Side-chain substitutions in a minibinder against a stress-response A/B barrel protein

The target was a stress-response A/B barrel domain-containing protein, represented by this sequence: MIRHIVPFRLKHGKGTPEEAGFLAALAKLAEIPGVLNLQVLPQISRKNDFDYGVSMEFASNADYQAYNDHPDHVAFVQGRWLPEVAAFLEIDFILDWGVADTAQPVTINPEG

The starting design was a 75-residue minibinder: SEFERTVQKIIELFIRLLRNAVRMFREAMEKARERGSEAAERNAVEVFERTVEWSTRLFLRLLQRAIEEEIAAQQ

Predicted complex (target, then binder):
């Protein structure tokens, strides 16, 4: 299982109708087959300048690739994401890595 | 062949994405000129360039996958 997380910052000002419209359009990606647990959330860490993040999960790499190439996703990226996002970072995790057996914390620095 | 049909679909998608990029550029530039905003004009150009680059990368990725699948089918 893959967890796909993308913190991002918009060109729109906070609280504007343009921002709300973008976030609503982003949330509709949950309707694409294979997308699990899509959430659009505010980012609150002071260590970066992202305003929001979107997270979702896929049962397999095949489901992730089908999402990535889905016409609705391609149209959203071209028509909304590329024009309206000022900055973003793509973060993908594998969820069944088995880290629980190591018992020791591993310092993992996120990119971005 | 199945490979040729797949490549044709990939080419058709790429053309559609470029047409959309041109349309979005024209609309954004018209709005920027109506406002007299040089910053909006620069943004329209930047978005167009990024959109064309992204569309090209998508085209190459889909084409590479089609080639890899064709090679695997011959094994």
């Amino acid at each position: 299982m893959i967890r796909h997380i993308v913190p991002f910052r918009l060109k729109h000002g906070k609280g504007t109708p343009e921002e709300a419209g973008f976030l609503a359009a982003l949330a509709k990606l949950a309707e694409i087959p294979g997308v699990l647990n899509l959430q659009v959330l505010p980012q609150i860490s002071r260590k970066n300048d992202f305003d929001y993040g979107v997270s979702m999960e896929f049962a397999s790499n095949a489901d992730y690739q089908a999402y990535n190439d889905h016409p609705d996703h391609v149209a959203f990226v071209q028509g909304r994401w590329l024009p309206e996002v000022a900055a973003f970072l793509e973060i993908d995790f594998i969820l069944d890595w088995g880290v629980a057996d190591t018992a020791q914390p591993v310092t993992i620095n996120p990119e971005g | 062949s199945e490979f040729e049909r797949t490549v044709q679909k990939i080419i058709e998608l790429f053309i559609r994405l470029l047409r959309n990029a041109v349309r979005m550029f024209r609309e954004a530039m018209e709005k920027a000129r109506e406002r007299g905003s040089e910053a909006a004009e620069r943004n329209a150009v930047e978005v167009f360039e990024r959109t064309v680059e992204w569309s090209t990368r998508l085209f190459l990725r889909l084409l590479q996958r089609a080639i890899e699948e064709e090679i695997a089918a011959q094994q």

The site consisted mainly of helical target residues between Q65 and P83, together with the loop residue K11. From the binder's first helix, L17, N20 and M24 converged on target Q78. Along its second helix, N43 reached target K11, while V47, T51, W54 and L58 covered a largely nonpolar surface formed by target V74, V77, L82 and P83. Further along, binder R61, L62 and R65 met target D69. Every structure and effect on binding described here was predicted by computation, and none was measured. A script made each mutant from the running best, initially the starting design.

The first mutant, R50W, replaced a second-helix arginine that only grazed target L82 and F88. When it was introduced, predicted binding weakened sharply. No reliable pose emerged, so it can only be inferred that the rigid indole was too bulky for this position.

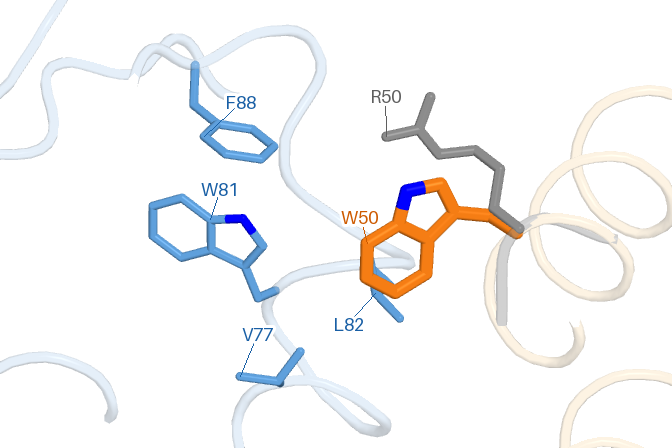
R50W overlaid on the earlier pose near target V77, W81, L82 and F88, with the old side chain gray, the new one orange and target residues blue. Each close-up shows one of several predicted models, with close polar atoms joined by dashes; only those that persist from model to model count as bonds in the text.

L17Q and M24R together altered the first helix, where L17 lay against target V74 and Q78, with a backbone hydrogen bond to the latter, and M24 also rested on Q78. Relative to the running best, the pair greatly weakened the modelled association. The binder could not be placed with confidence. Making two nonpolar contacts polar probably cost packing, although neither substitution could be singled out.

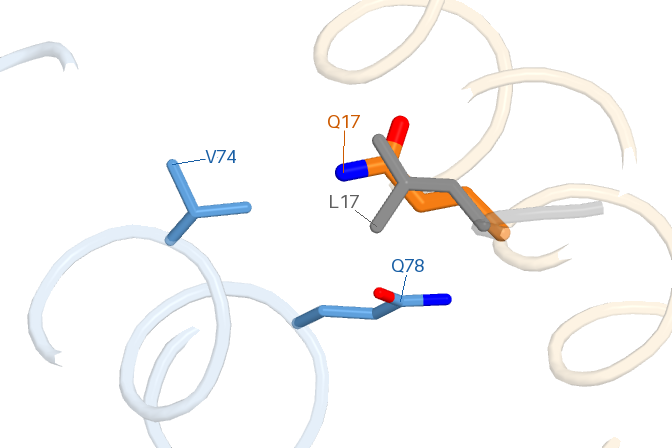
L17Q with target V74 and Q78.

M24V changed only the methionine resting on target Q78. This mutant was predicted to perform far worse than the running best, and its pose was uncertain. Valine is still nonpolar, but it is shorter, branched near the backbone and less suited to a helix, so it may have failed to reach the target.

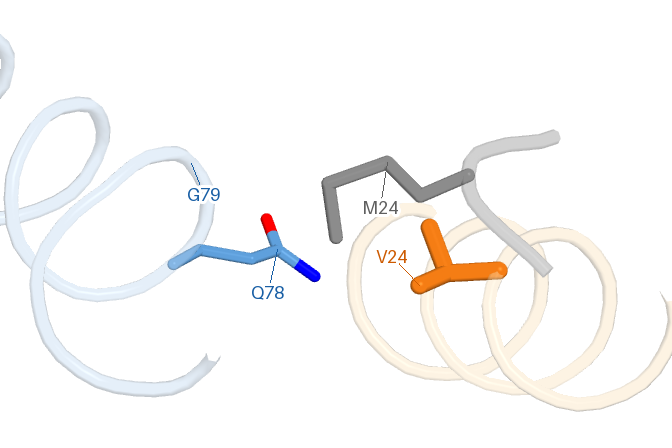
M24V with target Q78 and G79.

L17A reduced the leucine against target V74 and Q78 to a methyl side chain. The result was a large loss of predicted affinity, with no dependable pose. Since alanine suits helices and retains the same backbone groups, the missing leucine packing was the likely cause.

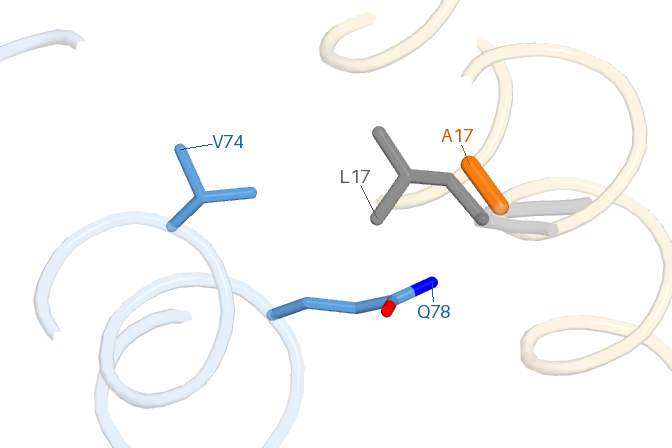
L17A overlaid on the earlier pose, with target V74 and Q78.

L58R put arginine in place of a second-helix leucine that contacted target V74. It pushed computed binding upward, and the mutant became the running best. R58 formed a salt bridge with target D69 and a hydrogen bond to the backbone of target N68. Its long, positively charged side chain apparently reached polar partners worth more than the leucine's nonpolar contact.

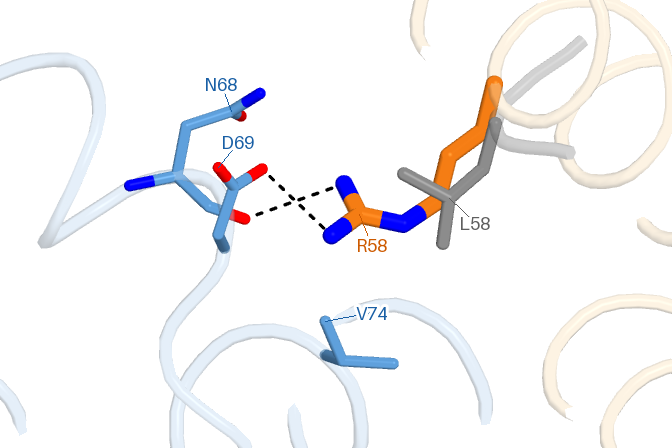
L58R with target N68, D69 and V74.

T6R changed a first-helix threonine that had no persistent contact with the target. With this substitution, predicted binding stayed about the same, and it was not kept. Binder W54 gained packing against target Q78, but the arginine found no steady partner, presumably because it lay too far from the site.

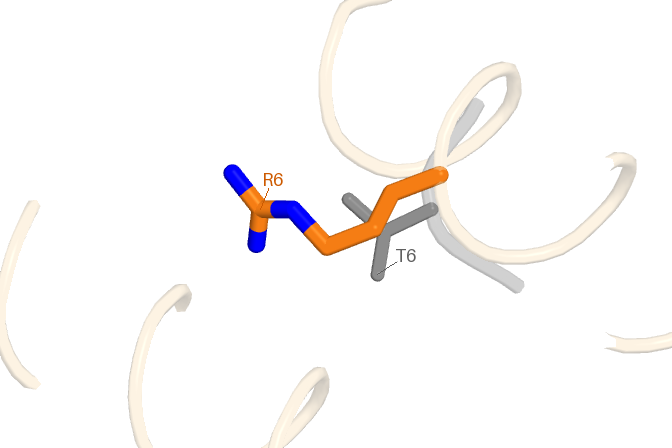
T6R, with no target residue near enough to be drawn.

N43D placed a negative charge on the second helix, where asparagine had hydrogen-bonded to target K11. It did not appreciably alter the modelled association, and the running best stood. D43 formed a salt bridge with K11, and binder W54 again picked up target Q78. The cost of drawing charged groups out of water may have offset their attraction.

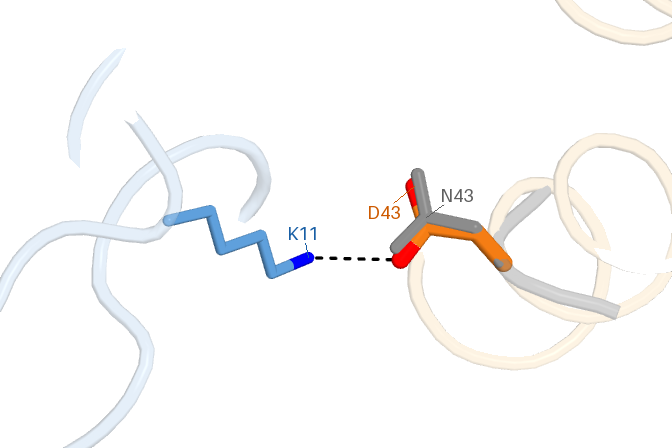
N43D with target K11.

The next mutant combined L13E, at a first-helix position without lasting target contact, with N43D at the hydrogen bond to target K11. It was predicted to perform better than the running best, and both substitutions were carried forward. D43 made its salt bridge, E13 brushed target V74, and binder L17 regained its original packing on target Q78. Because N43D alone had been neutral, the gain probably required L13E, alone or in combination, although its faint contact did not explain why.

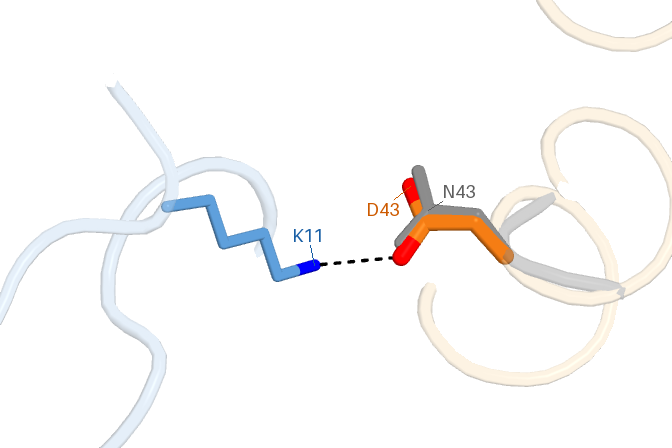
N43D in the double mutant, with target K11.

R58P replaced the arginine that engaged target D69 and the backbone of N68. A large loss of predicted affinity followed, and no trustworthy pose was found. Proline can make neither interaction and lacks the backbone amide hydrogen that a helix uses, so it probably distorted the second helix as well.

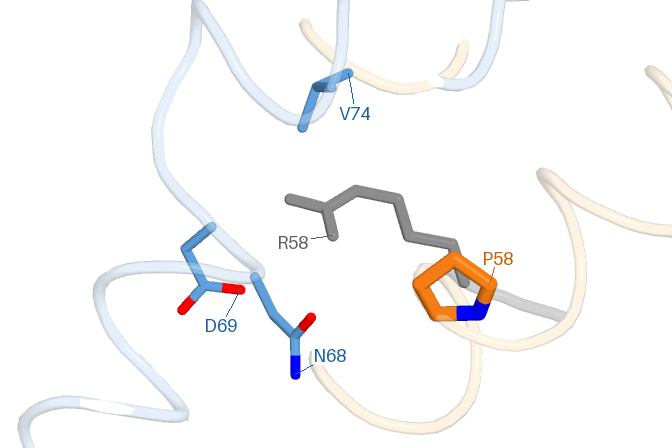
R58P overlaid on the earlier pose, with target N68, D69 and V74.

R58F exchanged the same partner of target N68 and D69 for an aromatic ring. This drove computed binding steeply downward and left the pose unresolved. Phenylalanine fits a helix far more readily than proline, which suggested that the polar contacts themselves mattered. The ring may also have fitted poorly where the original leucine had been accommodated.

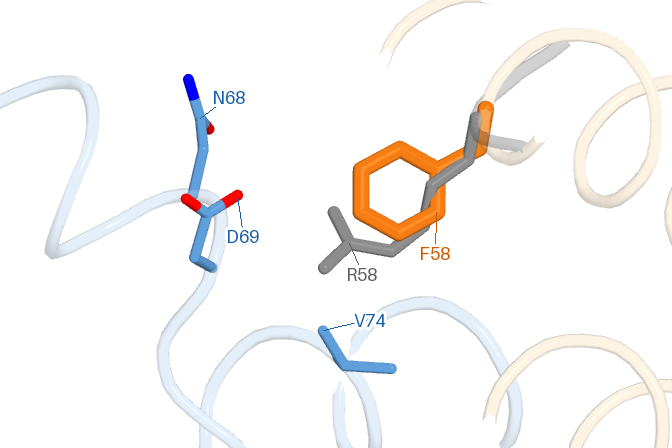
R58F overlaid on the earlier pose, with target N68, D69 and V74.

T51S removed a methyl group from a second-helix threonine lying against target Q78 and L82. Once it was introduced, predicted binding improved, and the mutant became the running best. S51 traded that packing for a hydrogen bond to Q78. The smaller side chain was probably freer to turn its hydroxyl toward the glutamine amide.

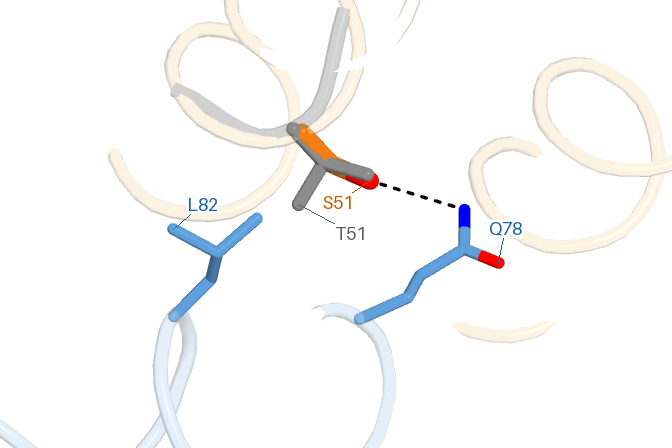
T51S with target Q78 and L82.

N20I and A21E changed adjacent first-helix residues, of which N20 hydrogen-bonded to target Q78 and A21 only skimmed it. Relative to the running best, they greatly weakened the modelled association. Both new residues packed against Q78, as did binder W54, while E21 hydrogen-bonded to it and binder R61 gained a salt bridge with target D69. However, the hydrogen bonds from binder positions 20 and 51 to Q78 disappeared, as did that from R58 to target N68. The added contacts apparently could not replace the original polar arrangement.

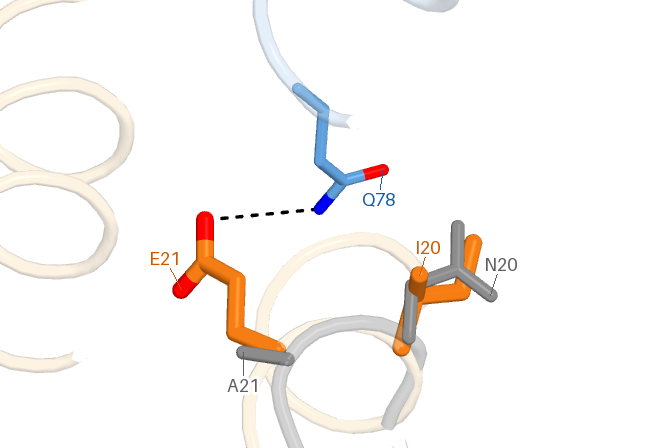
N20I and A21E with target Q78.

S51F replaced the serine hydrogen-bonded to target Q78. The mutant was predicted to perform far worse than the running best and had no convincing pose. Phenylalanine lacks the hydroxyl, and at a position where serine had outdone threonine, its ring probably crowded target Q78 and L82.

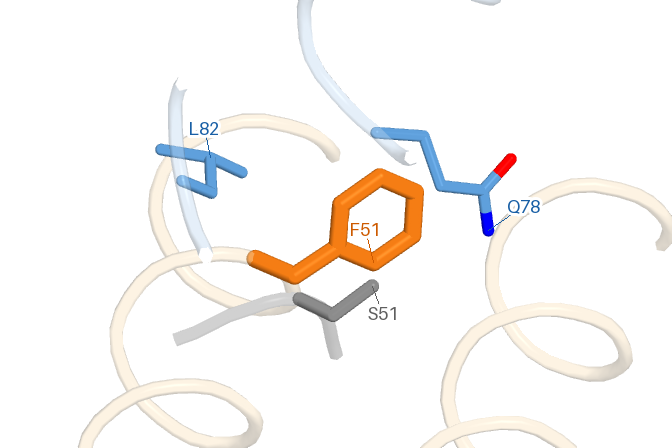
S51F with target Q78 and L82.

N20D and A21S altered the asparagine bonded to target Q78 and the alanine lightly touching it. The outcome was a large loss of predicted affinity. S21 formed a hydrogen bond to Q78, but D20 scarcely contacted it. Aspartate resembles asparagine in shape but carries a charge and lacks its hydrogen-bond donor, a plausible cause that this double mutant did not isolate.

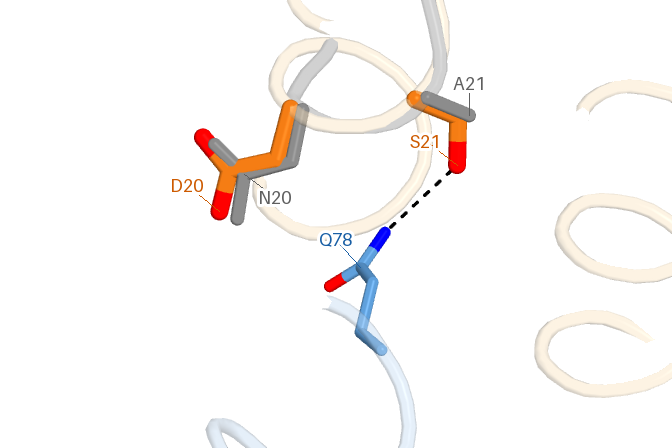
N20D and A21S with target Q78.

D43F and L62V changed two second-helix residues, the aspartate paired with target K11 and a leucine by then in only marginal contact with target D69. Together they pushed computed binding downward. F43 lay against target K11 and P83, while V62 remained marginal. Losing the polar partner for K11 was the more evident explanation, although valine may also have destabilized the helix.

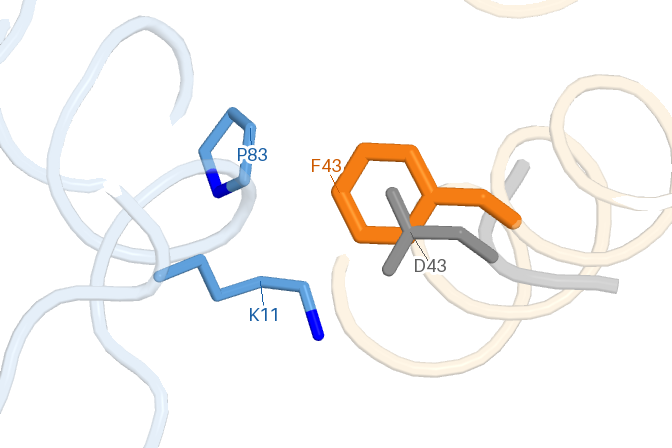
D43F with target K11 and P83.

M24F replaced the methionine covering target Q78 and G79, and the accompanying D43N reverted the residue salt-bridged to target K11. With both introduced, predicted binding stayed about the same, and neither was kept. F24 covered the same residues, and N43 recovered its hydrogen bond. Given the earlier neutrality of N43D, position 24 seemed to accept another large nonpolar side chain.

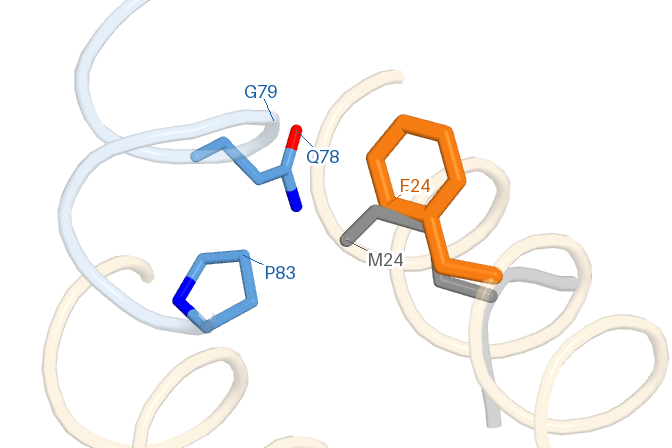
M24F with target Q78, G79 and P83.

M24R was then paired with R50E. The methionine lay over target Q78 and G79, whereas R50 now hydrogen-bonded to the backbone of target V85 and sat near the like charge of target K11. The pair weakened the modelled association relative to the running best. R24 kept only slight contact with Q78 and G79, and E50 merely brushed target L82. Any relief of charge repulsion was apparently outweighed by what was lost at one or both positions.

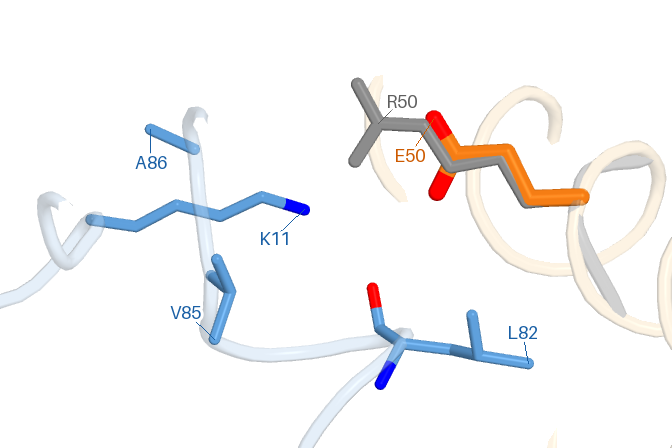
R50E with target K11, L82, V85 and A86.

R50N changed only that arginine, with its bond to target V85 and its proximity to target K11. The mutant was predicted to perform on par with the running best and was not retained. N50 just grazed target L82, and binder W54 gained contact with target Q78. The lost hydrogen bond and the relieved repulsion may have cancelled. That arginine was dispensable pointed to M24R in the preceding loss, without excluding a penalty specific to glutamate.

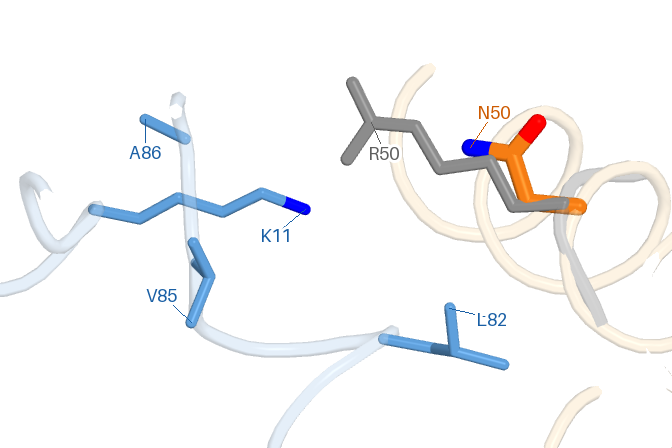
R50N with target K11, L82, V85 and A86.

N20H put an imidazole ring in place of the amide hydrogen-bonded to target Q78. It produced a large loss of predicted affinity. H20 rested against Q78 without that bond, binder M24 lost its packing on Q78, S51 lost its hydrogen bond, and L17 no longer packed against target V74. The larger ring seemed to have unsettled the whole cluster, consistent with both double mutants that removed N20.

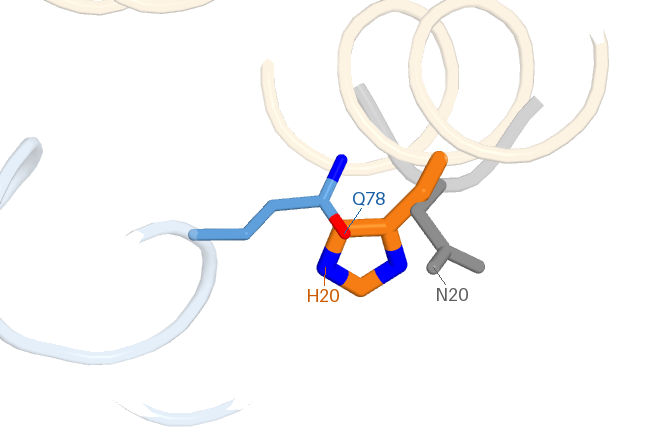
N20H with target Q78.

The best design overall carried L13E, N43D, T51S and L58R. It was predicted to bind far better than the starting design, and its interface was modelled with confidence.

Its sequence was: SEFERTVQKIIEEFIRLLRNAVRMFREAMEKARERGSEAAERDAVEVFERSVEWSTRRFLRLLQRAIEEEIAAQQ

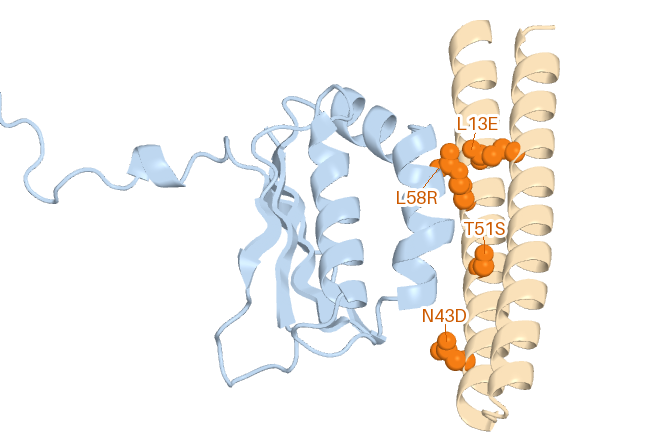
The final complex, with the target pale blue, the binder pale orange and side chains that differ from the start shown as orange spheres.

Taken together, the predictions favored a binder that surrounded target Q78 with closely fitted polar groups and flanked them with nonpolar packing. This meant asparagine at binder position 20, serine at 51, leucine at 17 and a large nonpolar residue such as methionine or phenylalanine at 24. Binder V47 and W54 covered the neighboring hydrophobic surface, although neither was varied. Toward target D69, the predictions favored arginine at 58, alongside the unvaried R65. Target K11 accepted either aspartate or asparagine at position 43, and glutamate at 13 was favored in the one pairing tested.

The predictions disfavored shortening the side chains at 17 or 24, placing bulky aromatics at 50, 51 or 58, and putting proline at 58. Mutants that brought arginine to 24 or phenylalanine to 43 also fared worse, though only combinations were tested. Every mutant that replaced N20 lost heavily in predicted binding, even when it added contacts, so preserving the hydrogen bonds around target Q78 appeared to matter more than enlarging the interface.